# Designing an antibody Fv against a Lactococcus bacteriocin immunity protein

A tyrosine on one helix of the target, flanked by acidic side chains and a short loop, marks this site. The target is a bacteriocin immunity protein from Lactococcus, possibly just one domain of it. Every structure and outcome here comes from computational prediction, with nothing measured in an assay.

Target sequence: MKKQNQKQFETELLEKINYLLSIDITPKESDALLLAKKQLETSTYLPRVISDLKMTLTPLAIKQTLTKEVSDFYRFINKSNSGNKNLGGGLISSWGPMF

Starting Fv: VH: QVQLQQPGAELVKPGASVKLSCKASGYTDTYYIINWVKQRPGQGLEWIGNVLMYYGIPNYNEKFKNKATLTVDTSSSTAYMQLSSLTSDDSAFYYCVRFRYDGPSYWGQGTLVTVSA VL: EIVMTQAAPSVPVTPGESVSISCRSSKSVNYLEDITLLNWFLQRPGQSPQLLIYRVSLRHSGVPDRFSGSGSETAFTLRTSRVEAEDVGVYYCMQGLGFAPTFGSGTKLELK

Folding the sequences together gives this model.
């Protein structure tokens, strides 16, 4: 089914993270990527890895303070998140009385 | 302009250890990572590992994890590599290199380590 | 481990000649769809390495425009037109994807 594709995606994700940790990036970017690296290496549930990355990187993207290579990576994981909803869902906001 | 300063040569005896330095200068207020690369005369290049200077976190090529120890002194912007239990196979040039988005753009001059009885 | 192969150990040249140097990777070295982490650098005799080309085809600052790079997927070529005496040395390809960068074995450019 999609188990092989998820394993392939996790491998590619880890490769991209390792590249980013090999070049000049900011401390906040490093913190997010080091956590994601550890989570992937310990087989953390993939949607949680993606959610934690976005939780840290989205505020930096809004402030336009992402390093270019991390900004490109952020767009990659957002594009993949459209597909990742099929892998067990992403963050789902509760919209109670606010809407 | 970014510069990586390394001593030119080290002569050491088999079984001993040596600690190589790489002093970074000319950097602005950005993070950087120092990589270490081995080149035996007339032979190819091997990546030893790197260190995230801000945190002092090393990463090692599996081949070198029992040979090399990577450390930093952040107050002096200096990375160190200690090579232990030296043999003739450790005789080589050792470069520190800054990898950036544009690859290995800044190389130190290299330290020639000669292991001789 | 991504293996980088440079099949030619040396290429004899005459000044003014155009030459090409080949490099192959054992797998794709793409970071993103249009970003490939393939670098070329030159080591002149007695000197430390000098970056020439990054991301397959982009010249590093100060590199003469007679150097160009091309390729895709796993096959890459460095070309230099009108070879000069200062171009002699060993040319290496390198991949920067993933945990550990790896290097080709080098191709020595020698004057005839």
């Amino acid at each position: 089914m999609k188990k092989q594709n998820q394993k392939q995606f996790e491998t590619e994700l880890l490769e991209k993270i390792n590249y980013l940790l090999s070049i000049d990036i900011t401390p906040k970017e490093s913190d997010a990527l080091l956590l994601a690296k550890k989570q992937l290496e310990t087989s953390t549930y993939l949607p949680r890895v993606i959610s934690d990355l976005k939780m840290t990187l989205t505020p930096l993207a809004i402030k336009q303070t992402l390093t270019k290579e991390v900004s490109d990576f952020y767009r990659f994981i957002n594009k993949s998140n459209s597909g990742n909803k099929n892998l067990g869902g992403g963050l789902i906001s509760s919209w109670g009385p606010m809407f | 302009q970014v510069q990586l300063q390394q001593p030119g040569a080290e002569l050491v005896k088999p079984g001993a250890s040596v600690k190589l330095s790489c002093k970074a200068s000319g950097y602005t207020d950005t993070y950087y990572i120092i990589n270490w690369v081995k080149q035996r005369p007339g032979q190819g290049l091997e990546w030893i590992g790197n260190v995230l200077m801000y945190y002092g976190i090393p990463n090692y090529n599996e081949k070198f994890k029992n040979k090399a120890t990577l450390t930093v002194d952040t107050s002096s912007s200096t990375a160190y590599m200690q090579l232990s239990s030296l043999t003739s196979d450790d005789s080589a040039f050792y470069y520190c290199v800054r990898f950036r988005y544009d690859g290995p753009s800044y190389w130190g001059q290299g330290t020639l380590v000669t292991v001789s009885a | 481990e991504i293996v980088m192969t440079q099949a030619a150990p040396s290429v004899p040249v005459t000044p003014g000649e155009s030459v090409s140097i080949s490099c192959r990777s054992s797998k794709s070295v793409n970071y993103l769809e249009d970003i490939t982490l393939l670098n070329w650098f030159l080591q002149r005799p007695g000197q430390s390495p000098q970056l020439l080309i990054y991301r397959v085809s982009l010249r590093h600052s100060g590199v003469p425009d007679r150097f160009s790079g091309s390729g895709s997927e796993t096959a890459f070529t460095l070309r230099t037109s009108r070879v000069e005496a200062e171009d002699v040395g060993v040319y290496y390809c390198m991949q920067g994807l993933g945990f550990a960068p790896t290097f080709g074995s080098g191709t020595k450019l020698e004057l005839k």

Numbering runs sequentially along each chain. Binder residues are marked heavy or light, and each mutant is compared with the baseline, the best design so far.

## 1. Heavy Y55->F / light Y31->L

What happens when two tyrosines become purely hydrophobic?

The mutant is expected to be a much weaker binder. In the baseline, heavy Y55 in CDR-H2 hydrogen-bonds to target D31. Light Y31 in CDR-L1 rests against target K16, Y19 and L20, with hydrogen bonds to K16 and the E69 backbone. No reliable pose emerges, but losing either hydroxyl, or the light-chain ring, could be responsible.

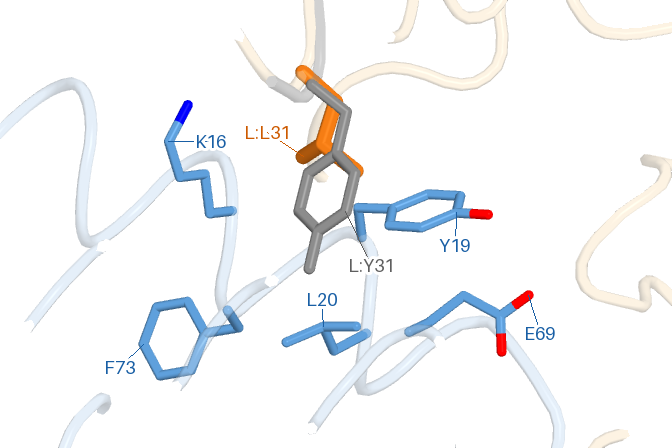
Light Y31->L near target K16, Y19, L20, E69 and F73, with the old side chain gray, the new one orange and the target blue. In every panel, a dashed line is a polar contact in that particular model; the discussion ignores those that don't recur across predictions.

## 2. Heavy Y101->F / light R55->K

How do conservative substitutions fare beside target E69?

A much weaker binder is expected, and its placement is uncertain. Heavy Y101 in CDR-H3 originally lies against E69, while light R55 in CDR-L2 forms a salt bridge with it. Lysine keeps the charge, but may lack the reach and geometry of arginine.

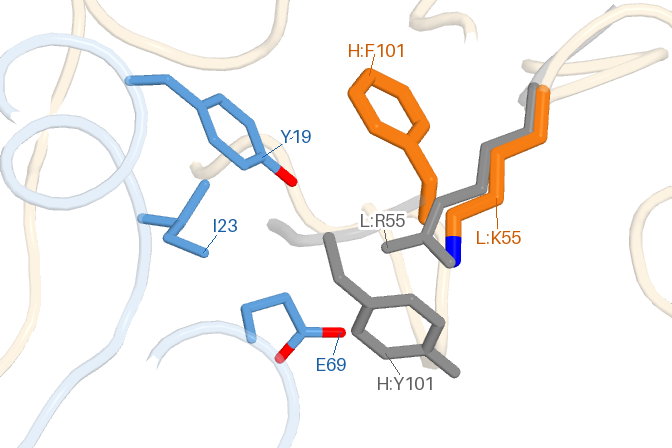
Heavy Y101->F / light R55->K, overlaid on the earlier pose, with target Y19, I23 and E69.

## 3. Heavy R100->W / light G98->Y

What do aromatic rings do at lightly engaged positions?

This mutant is expected to bind much more weakly. Heavy R100 in CDR-H3 only grazes target I23 and D24, as light G98 in CDR-L3 does E15, N18 and Y19. Without a dependable model, crowding and lost charge near D24 remain guesses.

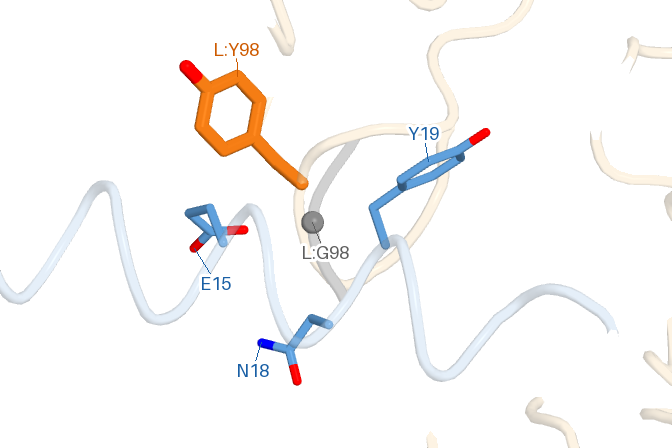
Light G98->Y beside target E15, N18 and Y19.

## 4. Light Y31->Q / light R55->K

Can glutamine stand in for tyrosine, alongside the lysine mutation?

The expectation is a much weaker binder, with no settled pose. Glutamine can hydrogen-bond but offers no ring to target K16, Y19 and L20. The salt bridge to E69 may also suffer.

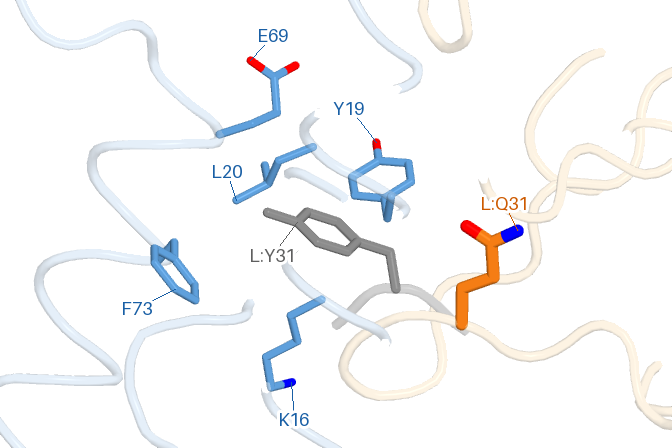
Light Y31->Q among target K16, Y19, L20, E69 and F73.

## 5. Light Y31->E / light G98->L

How does an acid near target K16 fare with added bulk in CDR-L3?

The pair is expected to make a much weaker binder, which cannot be placed reliably. Glutamate might attract K16, but it gives up the ring's packing and brings negative charge toward target E69.

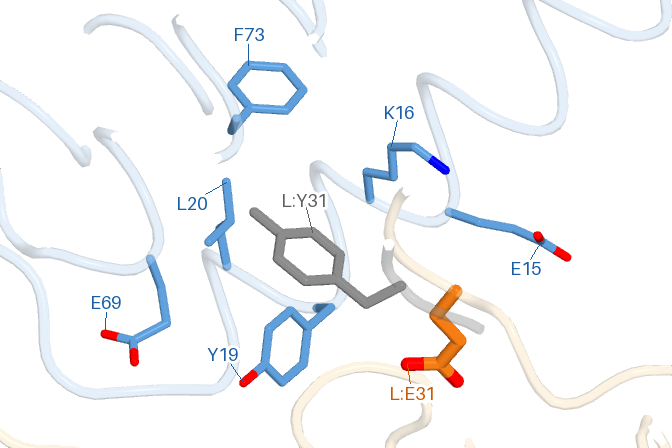
Light Y31->E, overlaid on the earlier pose, with target E15, K16, Y19, L20, E69 and F73.

## 6. Heavy I34->M / light G98->H

What follows from changing two residues with little target contact?

A weaker binder is expected. Heavy I34 in CDR-H1 has no lasting contact, and light G98 only skims the target. The pose is uncertain, and the contacts do not explain the loss.

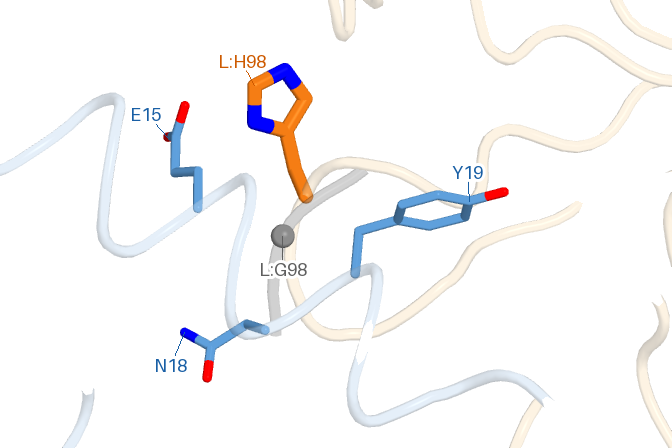
Light G98->H beside target E15, N18 and Y19.

## 7. Light Y31->F / light G96->D

What if the ring stays, while CDR-L3 gains an acid?

This is expected to be a much weaker binder, lacking a trustworthy pose. Phenylalanine has no hydroxyl to offer the target's E69 backbone. Aspartate replaces a glycine that brushes target Y19, where burying a charge could be costly.

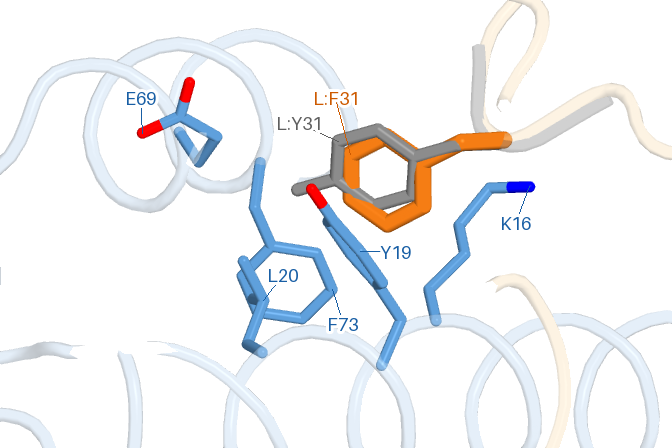
Light Y31->F among target K16, Y19, L20, E69 and F73.

## 8. Light G98->Q / light F99->L

How does CDR-L3 respond when one residue grows and its neighbor shrinks?

Expected binding is about unchanged, and the baseline stays. Light Q98 hydrogen-bonds to target E15, and heavy I33 gains a backbone hydrogen bond to D24. However, light K27 loses its salt bridge to E15, and light L99 gives up the packing on N18, merely grazing S22. The gains and losses plausibly cancel.

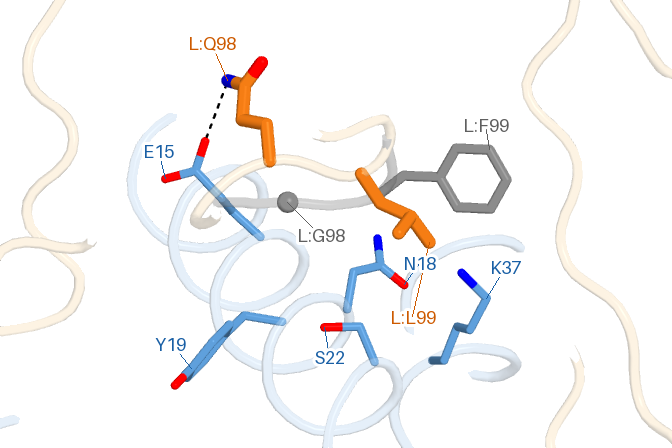
Light G98->Q / light F99->L with target E15, N18, Y19, S22 and K37.

## 9. Heavy R100->Y / light Y31->E

What happens when one chain gains a tyrosine and the other loses one?

The mutant is expected to be a much weaker binder. No clear pose results, but both mutations make the Fv more negative near target acids, D24 and E69, and the ring against Y19 is gone.

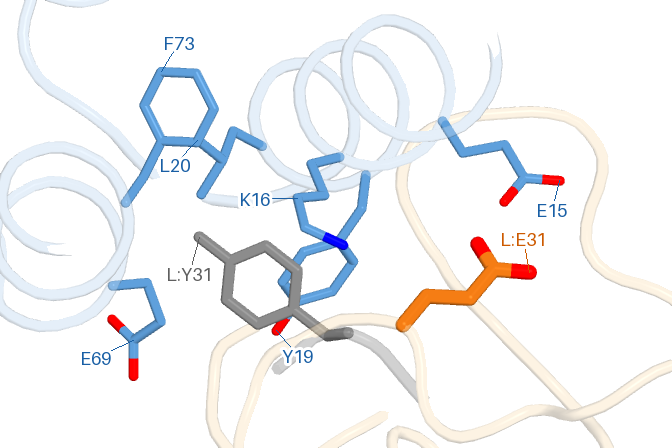
Light Y31->E, superimposed on the earlier pose, with target E15, K16, Y19, L20, E69 and F73.

## 10. Heavy F99->Y / light L97->I

How much do an added hydroxyl and a shifted branch matter?

Together they are expected to give a much weaker binder, with no dependable pose. Heavy F99 in CDR-H3 originally skims target S22, I23 and D24, while light L97 leans on E15. These contacts do not explain so large a drop.

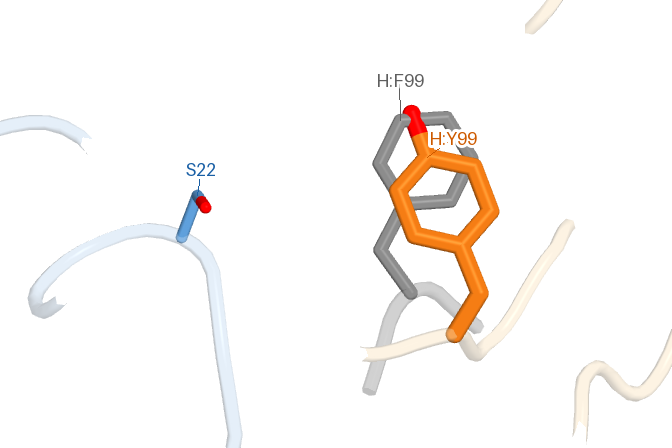
Heavy F99->Y, overlaid on the earlier pose, near target S22.

## 11. Heavy I33->L / light G96->H

What comes of reshaping the residues around target S22?

The mutant is expected to be a stronger binder and becomes the baseline. Heavy L33 in CDR-H1 keeps the packing on target S22 and I23. Light H96 now lies against Y19 and hydrogen-bonds to S22, a combination that suits its polar ring. This may outweigh the contacts lost: heavy Y54 with P27, and light Y31 with L20 and the E69 backbone. Neither mutation is tested alone.

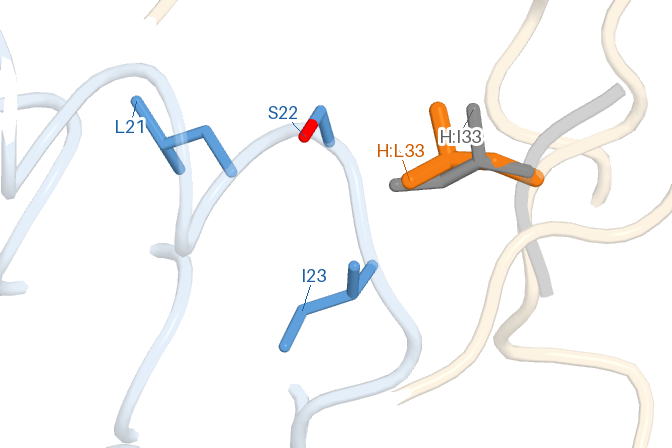
Heavy I33->L beside target L21, S22 and I23.

## 12. Heavy Y55->L / light L97->W

How do hydrophobic replacements fare opposite target D31 and E15?

A much weaker binder is expected, without a reliable pose. Heavy Y55 now only brushes D31, and leucine offers that acid no polar partner. Tryptophan may be too large where light L97 meets E15.

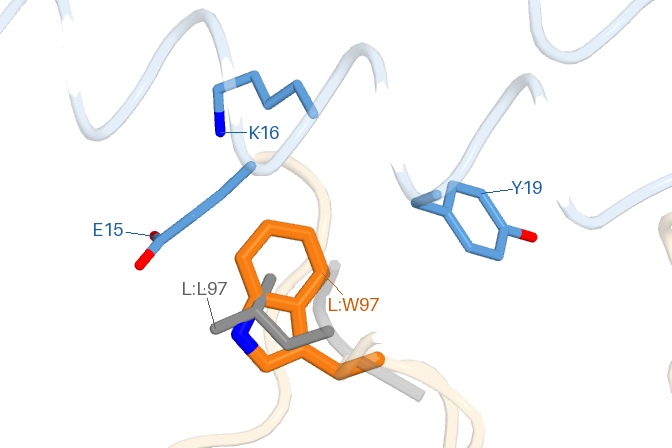
Light L97->W beside target E15, K16 and Y19.

## 13. Light L37->F / light F99->K

What if a ring is added beside target Y19 and removed beside N18?

This mutant is expected to bind much more weakly, and its position is unresolved. Phenylalanine may crowd Y19, which light L37 in CDR-L1 already contacts. Lysine puts a charge where light F99 lies against N18.

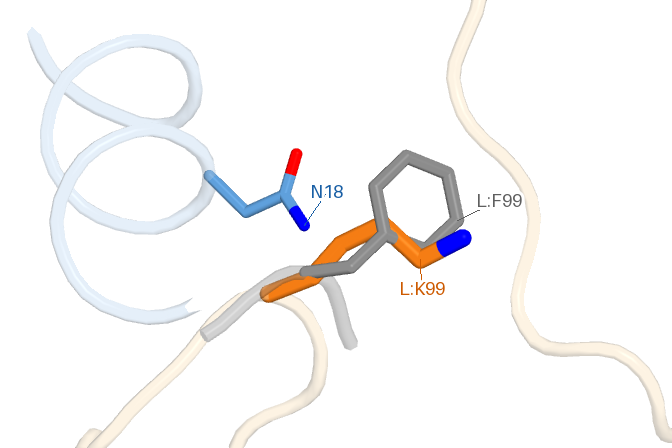
Light F99->K near target N18.

## 14. Heavy Y31->R / heavy L33->I

How does CDR-H1 fare with an arginine and its original isoleucine?

It is expected to make a weaker binder. Heavy Y31 covers target I25, T26, P27 and S30 and hydrogen-bonds to S30, whereas arginine retains only P27. Heavy I33 holds S22 and I23 and adds a backbone hydrogen bond to D24, and heavy Y54 regains P27, but these apparently do not compensate.

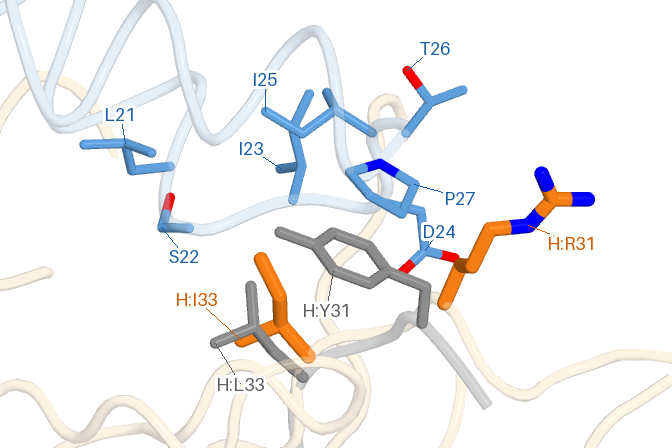
Heavy Y31->R / heavy L33->I along target L21 through P27.

## 15. Heavy Y101->P / light L32->I

What do proline in CDR-H3 and isoleucine in CDR-L1 change?

An equally strong binder is expected, so neither is kept. Heavy P101 still rests on target E69. Light I32 trades D72 for F73 while keeping K16 and F76, and light Y31 recovers L20 and the E69 backbone. Light R55, however, approaches target K68, and repulsion may offset the gains.

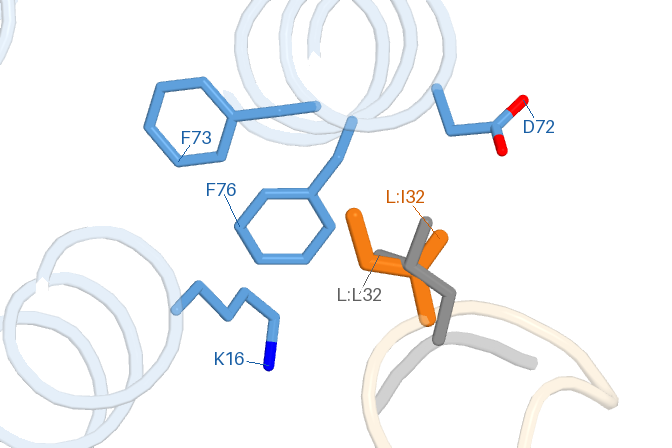
Light L32->I among target K16, D72, F73 and F76.

## 16. Heavy R98->Y / light E33->D

What happens when one charge is removed and another shortened?

The result is expected to be a much weaker binder, with no convincing pose. Tyrosine cannot reproduce the salt bridge from heavy R98 in CDR-H3 to target D24. That seems the likelier cause, since light E33 only grazes target K79.

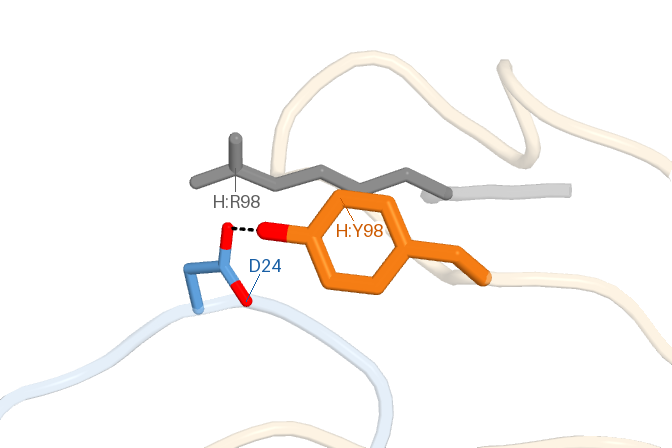
Heavy R98->Y beside target D24.

## 17. Light L32->I / light I35->N

How does the isoleucine mutation fare with a polar neighbor in CDR-L1?

A stronger binder is expected, and both mutations enter the baseline. Light I32 adds target F73 while retaining K16, D72 and F76, and light Y31 regains L20 and the E69 backbone. Light I35 only brushes D72, and N35 has no lasting contact. Better hydrophobic packing may help, but I32 brings no net gain in mutant 15, so its context seems to matter.

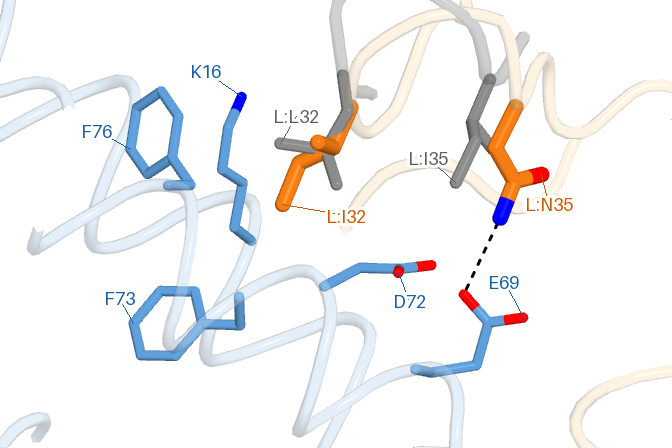
Light L32->I / light I35->N with target K16, E69, D72, F73 and F76.

## 18. Heavy Y55->K / light G98->A

What do a positive charge in CDR-H2 and a methyl group in CDR-L3 do?

The mutant is expected to be a stronger binder and is kept. Heavy K55 turns a glancing contact with target D31 into a salt bridge, and heavy R100 forms another with D24. Light A98 has no persistent contact, while light F99 leaves N18, L21 and S22. Charge pairing is a plausible explanation, though alanine could contribute by shaping its loop.

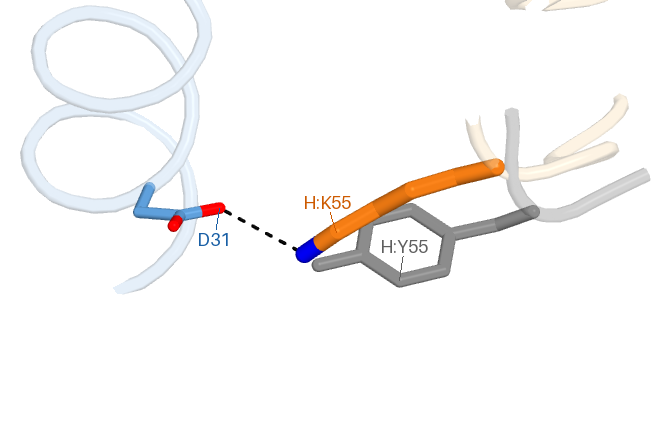
Heavy Y55->K beside target D31.

## What this target favors

Mutant 18 is the best design, combining heavy I33->L / Y55->K with light L32->I / I35->N / G96->H / G98->A. It is expected to be a much stronger binder than the starting Fv, although its modelled interface is only moderately certain.

Final Fv: VH: QVQLQQPGAELVKPGASVKLSCKASGYTDTYYLINWVKQRPGQGLEWIGNVLMYKGIPNYNEKFKNKATLTVDTSSSTAYMQLSSLTSDDSAFYYCVRFRYDGPSYWGQGTLVTVSA VL: EIVMTQAAPSVPVTPGESVSISCRSSKSVNYIEDNTLLNWFLQRPGQSPQLLIYRVSLRHSGVPDRFSGSGSETAFTLRTSRVEAEDVGVYYCMQHLAFAPTFGSGTKLELK

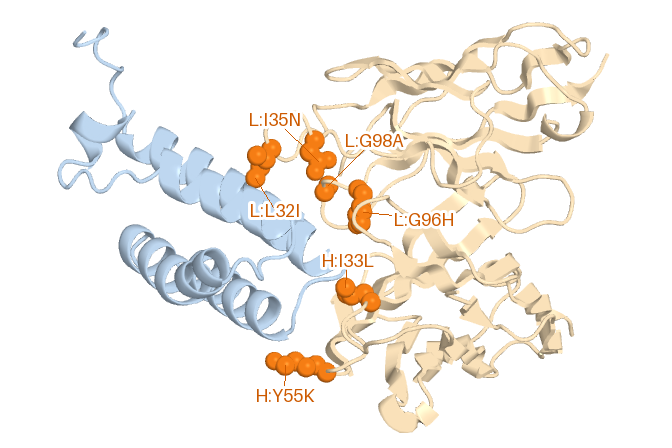
The final complex, with the target pale blue, the binder pale orange and the mutated side chains as orange spheres.

The predictions favor positive charges opposite the target's acids: heavy R98 and R100 at D24, heavy K55 at D31, and light K27 at E15. Around target Y19, they favor light Y31, L37 and H96, whose polar ring also reaches S22. Branched hydrophobic residues suit the adjoining patches, with light I32 on F73 and F76, light L97 along E15, and heavy L33 on S22 and I23. Heavy Y31 and Y54 supply rings against P27.

The predictions discourage replacing light Y31, light L97 or the CDR-H3 arginines, putting lysine at light 55, placing purely hydrophobic residues at heavy 55, and adding rings or leucine at light 98. Because every mutation is tested with a partner, each of these preferences remains an inference.